Student: The target is chorismate mutase from Formicincola oecophyllae.

Target sequence: MAKPLSREEALAEIDRLRHGIDCIDAALVYMVAERFRCTGEIGAIKARAALPPVDEAREGRQKARLAKLAAEAGLSPDVVEGLFRYMTTEAVRRHREIAARTQQATPPAKPA

Starting minibinder: MSPLAKAILKGIEDIVDAVPSMSDKELKKGMNEVVDGFKKVHDNADKLTLDERTLLYSALAGALLKLLAQDNKQHQ

The two are predicted to dock like this:
């Protein structure tokens, strides 16, 4: 059984760990922002090539990849799936918006 | 690689090289400097290529994890 910590020792240790969490959270926020920059570039490419905003094969592969990563990291698959579902849904929404704007500026070629 | 990307990477490498000898105070400062590095890459994203941003964010993440691991070791 570990020895009890004084109140002051406990608060100092918690503060140290919270500072580490704050730094991790900042890194996560900037990585999410970079992810949206990348998906935005993909959306622009899809719009120029008249590709659909949703790619079900890619979504299936990504879901499988994330489940594997969650298992390897000791994370609940439900937590990881929930985290990425919002980002994936938002990326598709933005791809639809980009497609609509590109359609107005550069109408797609008539299908053969 | 652009001079901007080289300068940021050099800063990251200097932090990583110093980690084993950092005091508790220096570790906290180093973590804050890495966070500032993330912000710097973000703020300069239009001046950096995708490959450069990928490299820099990867290096920053690695540096942060090394700092956290060392901080935990020093409080064992």
């Amino acid at each position: 059984m570990a020895k009890p910590l004084s109140r002051e020792e406990a608060l100092a240790e918690i503060d140290r760990l919270r500072h580490g969490i704050d730094c991790i959270d900042a890194a996560l926020v900037y990585m999410v922002a970079e992810r949206f920059r990348c998906t935005g570039e993909i959306g622009a490419i899809k719009a120029r090539a008249a590709l659909p905003p949703v790619d079900e094969a890619r979504e299936g592969r990504q879901k499988a990849r994330l489940a594997k990563l969650a298992a390897e990291a000791g994370l609940s698959p439900d937590v990881v799936e929930g985290l990425f579902r919002y980002m994936t849904t938002e990326a598709v929404r933005r791809h639809r918006e980009i497609a609509a704007r590109t359609q107005q500026a550069t109408p797609p070629a008539k299908p053969a | 690689m652009s001079p901007l990307a080289k300068a940021i990477l050099k800063g990251i490498e200097d932090i990583v090289d110093a980690v084993p000898s950092m005091s508790d105070k220096e570790l906290k400062k180093g973590m804050n400097e890495v966070v500032d590095g993330f912000k710097k890459v973000h703020d300069n994203a239009d001046k950096l290529t995708l490959d450069e941003r990928t490299l820099l964010y990867s290096a920053l993440a690695g540096a942060l994890l090394k700092l956290l691991a060392q901080d935990n070791k020093q409080h064992q």

Tutor: Every structure and effect here comes from computational prediction, not from measurement.

Student: Compare the binder carrying p.Phe38Leu, p.Leu50Asp and p.His75Glu with the starting design: which is predicted to bind more tightly?

Tutor: The starting design, which remains the incumbent. On the binder's second helix, Phe38 lies against the target's Ala27, Tyr30 and Met31, and the smaller leucine no longer reaches Met31. On its third helix, Glu75 gains a salt bridge to target Arg16, but Glu75 and Asp50 sit near the like charges of target Glu13 and Glu41, respectively. Lost packing and repulsion could both contribute.

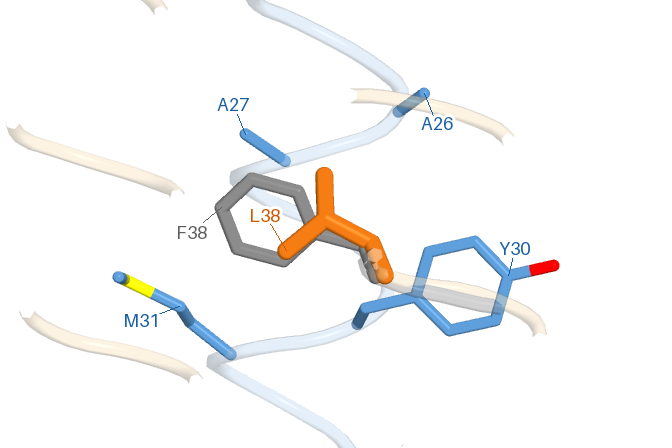
The p.Phe38Leu site beside target Ala27, Tyr30 and Met31, with the old side chain gray, the new one orange and target residues blue. Each close-up shows one of several predicted models, with close polar atoms joined by dashes; the description keeps to bonds found in a majority of the models.

Student: Is the variant with p.Phe38Ile and p.Leu64Gln worth pursuing?

Tutor: No, it is predicted to bind worse. Isoleucine also falls short of target Met31. Binder Leu64, in the third helix, nestles against target Cys23 and Ile24. Glutamine keeps the Ile24 contact and hydrogen-bonds to the Cys23 backbone, but a polar amide may suit this greasy patch poorly.

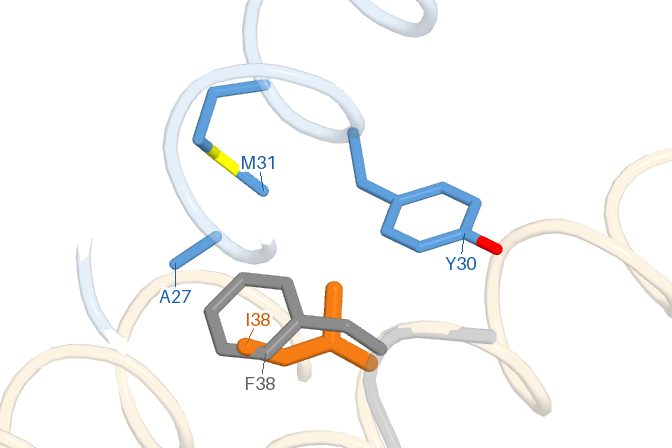
The p.Phe38Ile site with target Ala27, Tyr30 and Met31.

Student: Gain, loss or no change from p.Lys28Glu, p.Val35Thr and p.His75Ser?

Tutor: A predicted loss. Binder residue 28 still touches target His19, and Ser75 adds a hydrogen bond to target Arg16. However, binder Val35 rests against target Cys23 and Ala26, whereas the more polar threonine only grazes them. That is a plausible cause, though the edits are not separated.

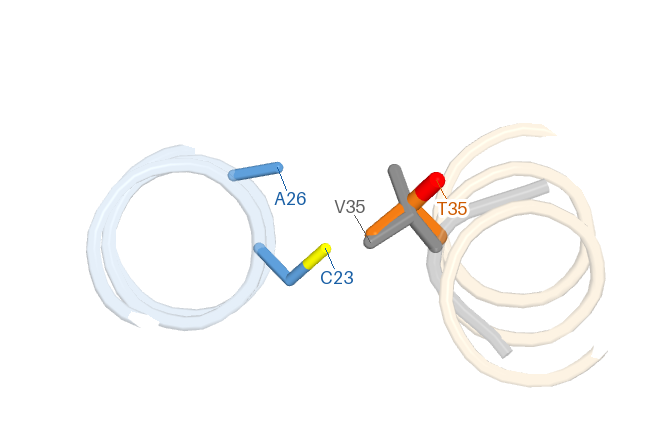
The p.Val35Thr site with target Cys23 and Ala26.

Student: Should p.Asn32Asp be considered a gain-of-binding edit?

Tutor: No, predicted binding is about the same, so the incumbent stays. Amide and carboxylate both hydrogen-bond to target His19 from the binder's second helix, and the added charge makes no evident difference.

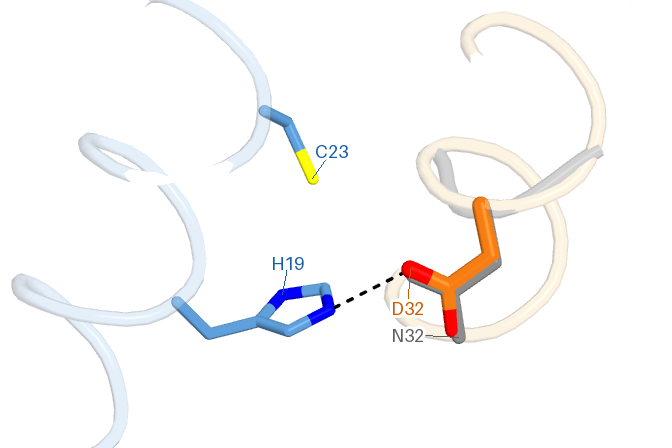
The p.Asn32Asp site with target His19 and Cys23.

Student: Choose one label for p.Asn32Tyr, p.Leu68Ile and p.His75Trp together: beneficial, detrimental or neutral.

Tutor: Detrimental, by prediction. Binder Tyr32 keeps the hydrogen bond to target His19, and Trp75 spreads over target Ala12, Glu13 and Arg16. But binder Leu68 covers target Gly20 and Ile24, while isoleucine reaches only Ile24. Glycine leaves a hollow on a helix surface, which leucine's shape may fill better.

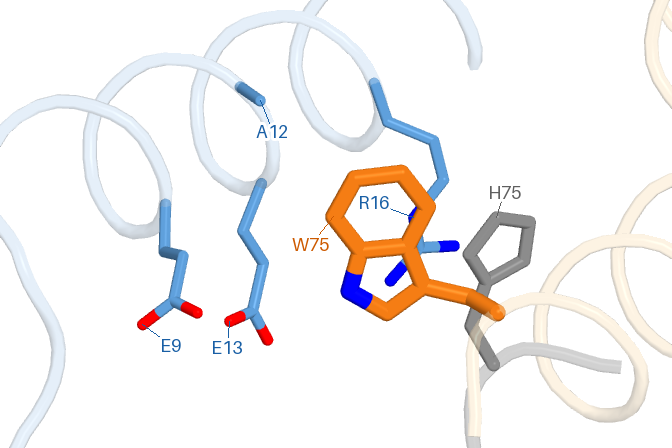
The p.His75Trp site with target Glu9, Ala12, Glu13 and Arg16.

Student: Which is expected to bind more tightly, the p.Leu50Arg variant or the incumbent?

Tutor: Neither; they look equivalent, and the edit is left behind. Binder Leu50 only brushes target Glu34 and Cys38, while arginine forms a salt bridge with target Glu41. At the interface's edge, competition from water may leave such a pair worth little.

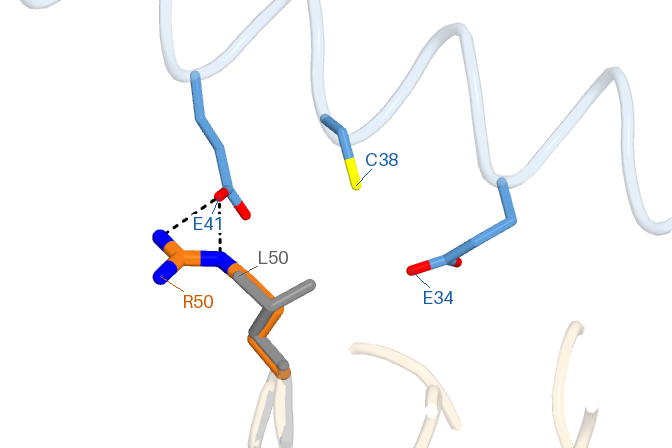
The p.Leu50Arg site with target Glu34, Cys38 and Glu41.

Student: Is the combination of p.Lys28Asn, p.His42Arg and p.Leu68His worth pursuing?

Tutor: No, predicted binding is far worse. The binder cannot be placed reliably, so its new contacts are unknown. The original residues meet target His19, Tyr30 and the Gly20–Ile24 patch, respectively. A polar histidine on that patch could be costly, but any of these edits may be responsible.

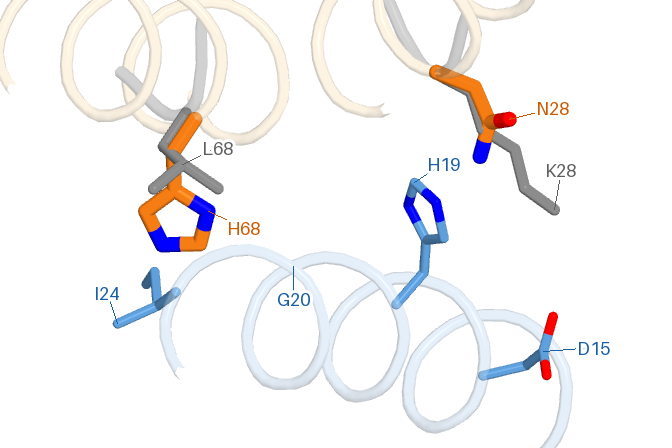
The p.Leu68His and p.Lys28Asn sites with target Asp15, His19, Gly20 and Ile24.

Student: Gain, loss or no change from p.Lys28Arg, p.Lys39Glu and p.Gln74Asn?

Tutor: A predicted gain, and this variant becomes the incumbent. Binder Arg28 keeps the contact with target His19 and adds a salt bridge to target Asp15, perhaps through its longer reach. Binder residue 39 lies against target Tyr30 with either charge, and residue 74 makes no lasting contact before or after. The bridge is an attractive explanation, but it is not isolated.

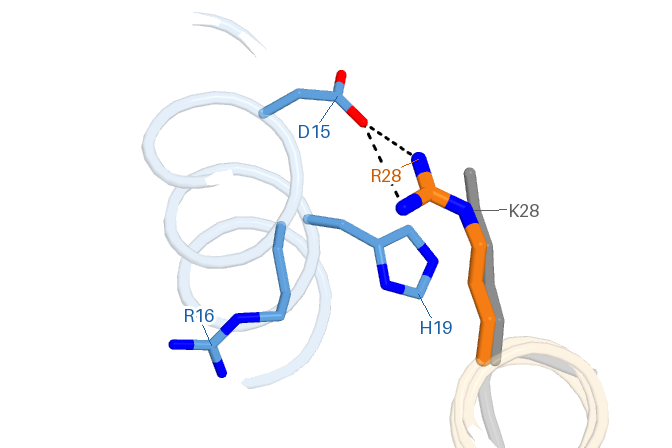
The p.Lys28Arg site with target Asp15, Arg16 and His19.

Student: Do p.His42Tyr, p.Asp46Tyr and p.Tyr57His make a gain-of-binding variant?

Tutor: No, the prediction is neutral, and none is kept. Binder Tyr42 adds target Ala33 to its Tyr30 contact, while replacing binder Asp46 removes a salt bridge to target Arg37. His57, like the tyrosine, touches target Met31 and Glu34. The effects may cancel, or each may be small.

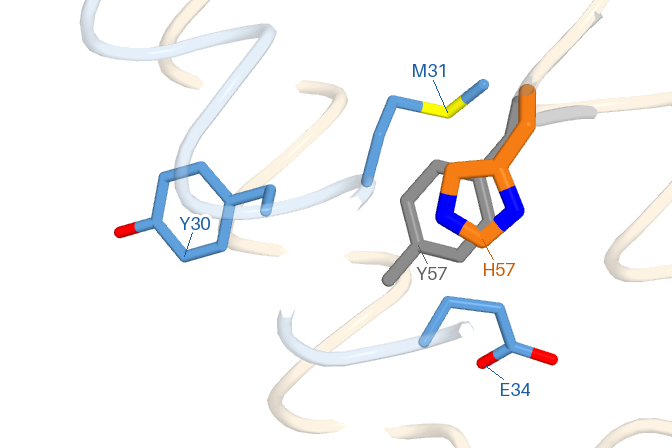
The p.Tyr57His site with target Tyr30, Met31 and Glu34.

Student: Which label fits p.Asn32Asp with p.Leu50His: beneficial, detrimental or neutral?

Tutor: Beneficial in the prediction, so both join the incumbent. Binder Asp32 retains the hydrogen bond to target His19, and His50 only skims target Cys38. Since p.Asn32Asp alone is neutral in the starting design, the gain may involve His50 or the changed background. The contacts do not explain it.

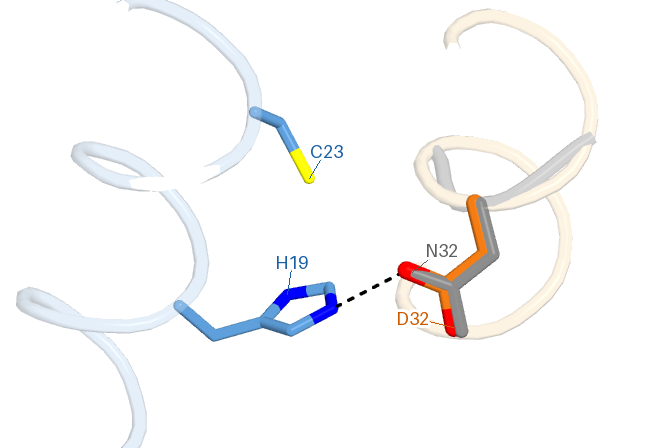
The p.Asn32Asp site with target His19 and Cys23.

Student: Compare the p.Leu55Glu variant with the incumbent: which has the tighter predicted binding?

Tutor: The p.Leu55Glu variant, which takes over as incumbent. Neither side chain at this third-helix position makes lasting contact with the target. Glutamate might suit the binder's own surface or fold better, but that is conjecture.

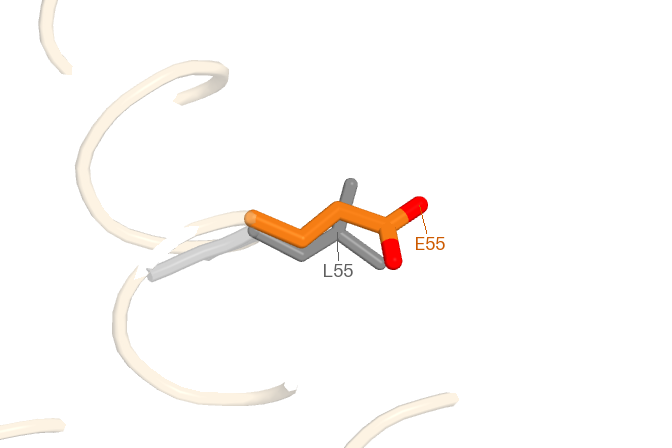
The p.Leu55Glu site, with no target residue close enough to draw.

Student: Are p.Glu39Lys and p.Tyr57Phe worth pursuing together?

Tutor: Not for binding, which is predicted to stay about the same, so the incumbent holds. The binder's restored Lys39 still leans on target Tyr30, suggesting that charge matters little there. Phe57 keeps target Glu34 but loses target Met31, so neither that contact nor the tyrosine hydroxyl appears essential.

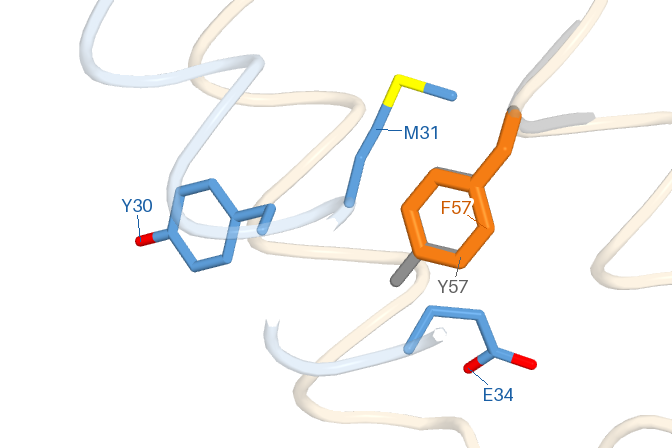
The p.Tyr57Phe site with target Tyr30, Met31 and Glu34.

Student: Gain, loss or no change from p.Arg53Thr, p.Leu64Arg and p.His75Asp?

Tutor: A large predicted loss, with no dependable arrangement of the complex. Binder Arg53 normally bridges target Glu34 and Glu41, which a short, neutral threonine cannot do. Arg64 would bring charge to the target's nonpolar Cys23–Ile24 patch, and Asp75 replaces the ring beside target Arg16. The blame cannot be apportioned.

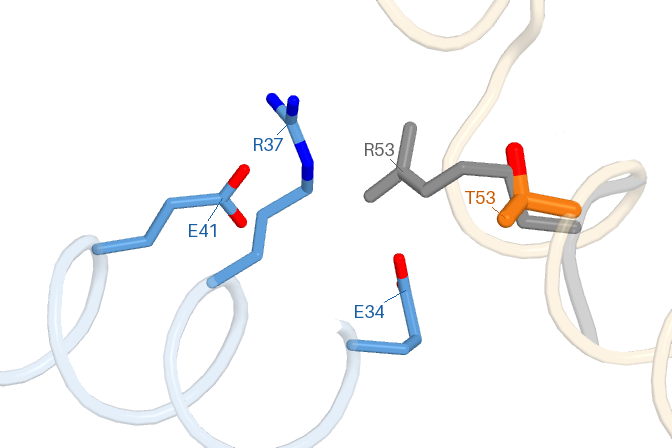
The p.Arg53Thr site with target Glu34, Arg37 and Glu41, the variant overlaid on the earlier design's pose.

Student: Should p.Leu64Tyr be considered a gain-of-binding edit?

Tutor: No, it is predicted to lose a great deal of binding. Tyrosine still touches target Cys23 and Ile24 and even hydrogen-bonds to the target's Gly20 backbone. Yet binder Leu68 loses target Gly20 and Ile24, and binder Asn72 loses its hydrogen bond to target Arg16. The bulky ring probably wedges this end of the third helix away. Together with the glutamine and arginine variants, this suggests that position 64 needs a nonpolar side chain of modest size.

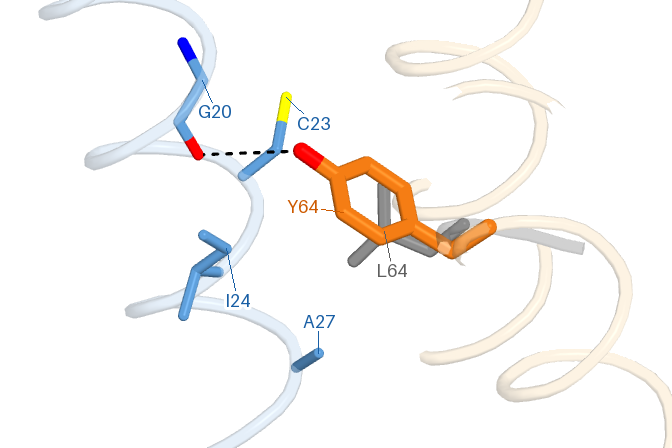
The p.Leu64Tyr site with target Gly20, Cys23, Ile24 and Ala27.

Student: Choose a label for p.Phe38Leu, p.Arg53Lys and p.His75Asn: beneficial, detrimental or neutral.

Tutor: The predicted label is detrimental. Binder Leu38 again misses target Met31, while Asn75 stays against target Arg16. Lys53 pairs with target Glu34 but not Glu41, perhaps because it lacks arginine's broad, forked tip. Binder Asp46 also loses its bridge to target Arg37, and Tyr57 slips off target Met31, so the damage may be shared.

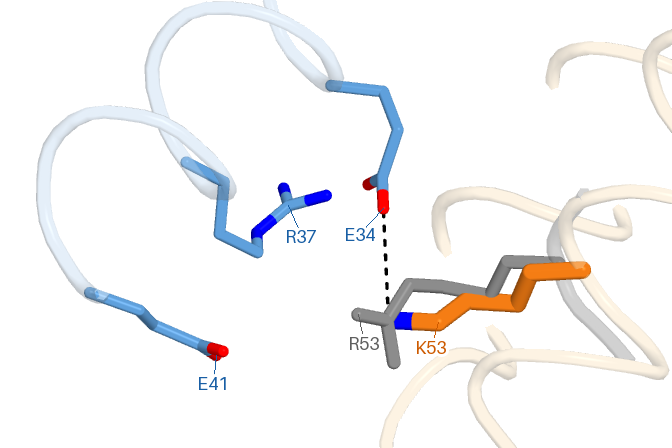
The p.Arg53Lys site with target Glu34, Arg37 and Glu41.

Student: Which is modelled to bind more tightly, the incumbent or the variant with p.Met31Leu and p.Asp32Leu?

Tutor: They look equivalent, so the incumbent stays. Binder Leu31 covers target His19 and Cys23 as methionine does. Leu32 trades the hydrogen bond to His19 for nonpolar contact, and binder Arg28 gains a backbone hydrogen bond with that histidine. Binder Tyr57, Leu64 and Leu68 lose touch with target Met31, Cys23 and Gly20, respectively, so some rearrangement seems tolerable.

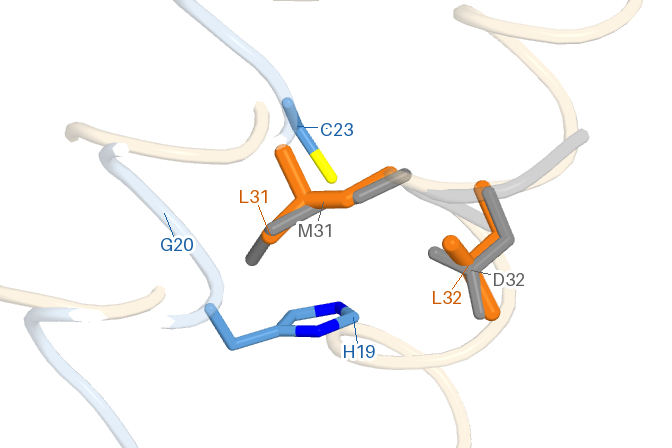
The p.Met31Leu and p.Asp32Leu sites with target His19, Gly20 and Cys23.

Student: Is the variant with p.Phe38Trp and p.Tyr57His worth pursuing?

Tutor: No, it is expected to bind worse. Binder Trp38 keeps target Ala27 and Tyr30, His57 keeps target Glu34, and Arg53 gains contact with target Arg37, but both edited residues lose target Met31. Since His57 appears earlier in a neutral variant, suspicion falls on tryptophan. Larger and smaller replacements for Phe38 all miss Met31, suggesting that shape matters more than bulk.

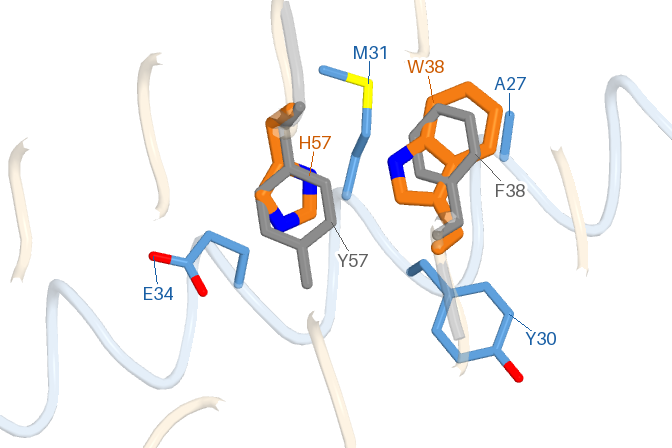
The p.Phe38Trp and p.Tyr57His sites with target Ala27, Tyr30, Met31 and Glu34.

Student: Which design comes out best overall?

Tutor: The incumbent, carrying p.Lys28Arg, p.Asn32Asp, p.Lys39Glu, p.Leu50His, p.Leu55Glu and p.Gln74Asn. It is predicted to bind far better than the starting design, with a confidently modelled interface.

Final sequence: MSPLAKAILKGIEDIVDAVPSMSDKELRKGMDEVVDGFEKVHDNADKLTHDERTELYSALAGALLKLLAQDNKNHQ

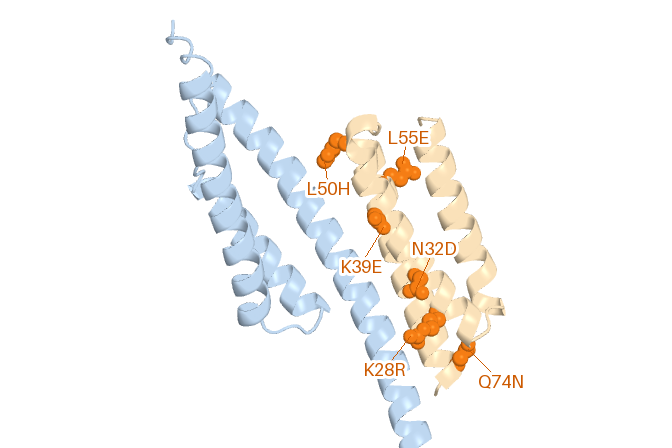
The whole final complex, with the target pale blue, the binder pale orange and the side chains that differ from the start as orange spheres.

Student: What does this target want from a binder?

Tutor: The predictions favor a closely fitted nonpolar core: binder Val35 against target Cys23 and Ala26, Phe38 across Ala27, Tyr30 and Met31, and Leu64 and Leu68 over Gly20, Cys23 and Ile24. Around it, they favor binder Arg53 between target Glu34 and Glu41, Arg28 near target Asp15, and Asp71, Asn72 and His75 around target Arg16. Binder positions 31, 32, 39 and 57 look more forgiving, and glutamate helps at 55 without a lasting target contact.

They disfavor polar groups in the core, bulk at binder position 64, and replacing Phe38, Arg53 or His75. Of those cautions, only the cost of tyrosine at 64 is isolated; the rest are inferred from combined edits. A new hydrogen bond or salt bridge is not enough in itself, especially if it disturbs the neighboring packing.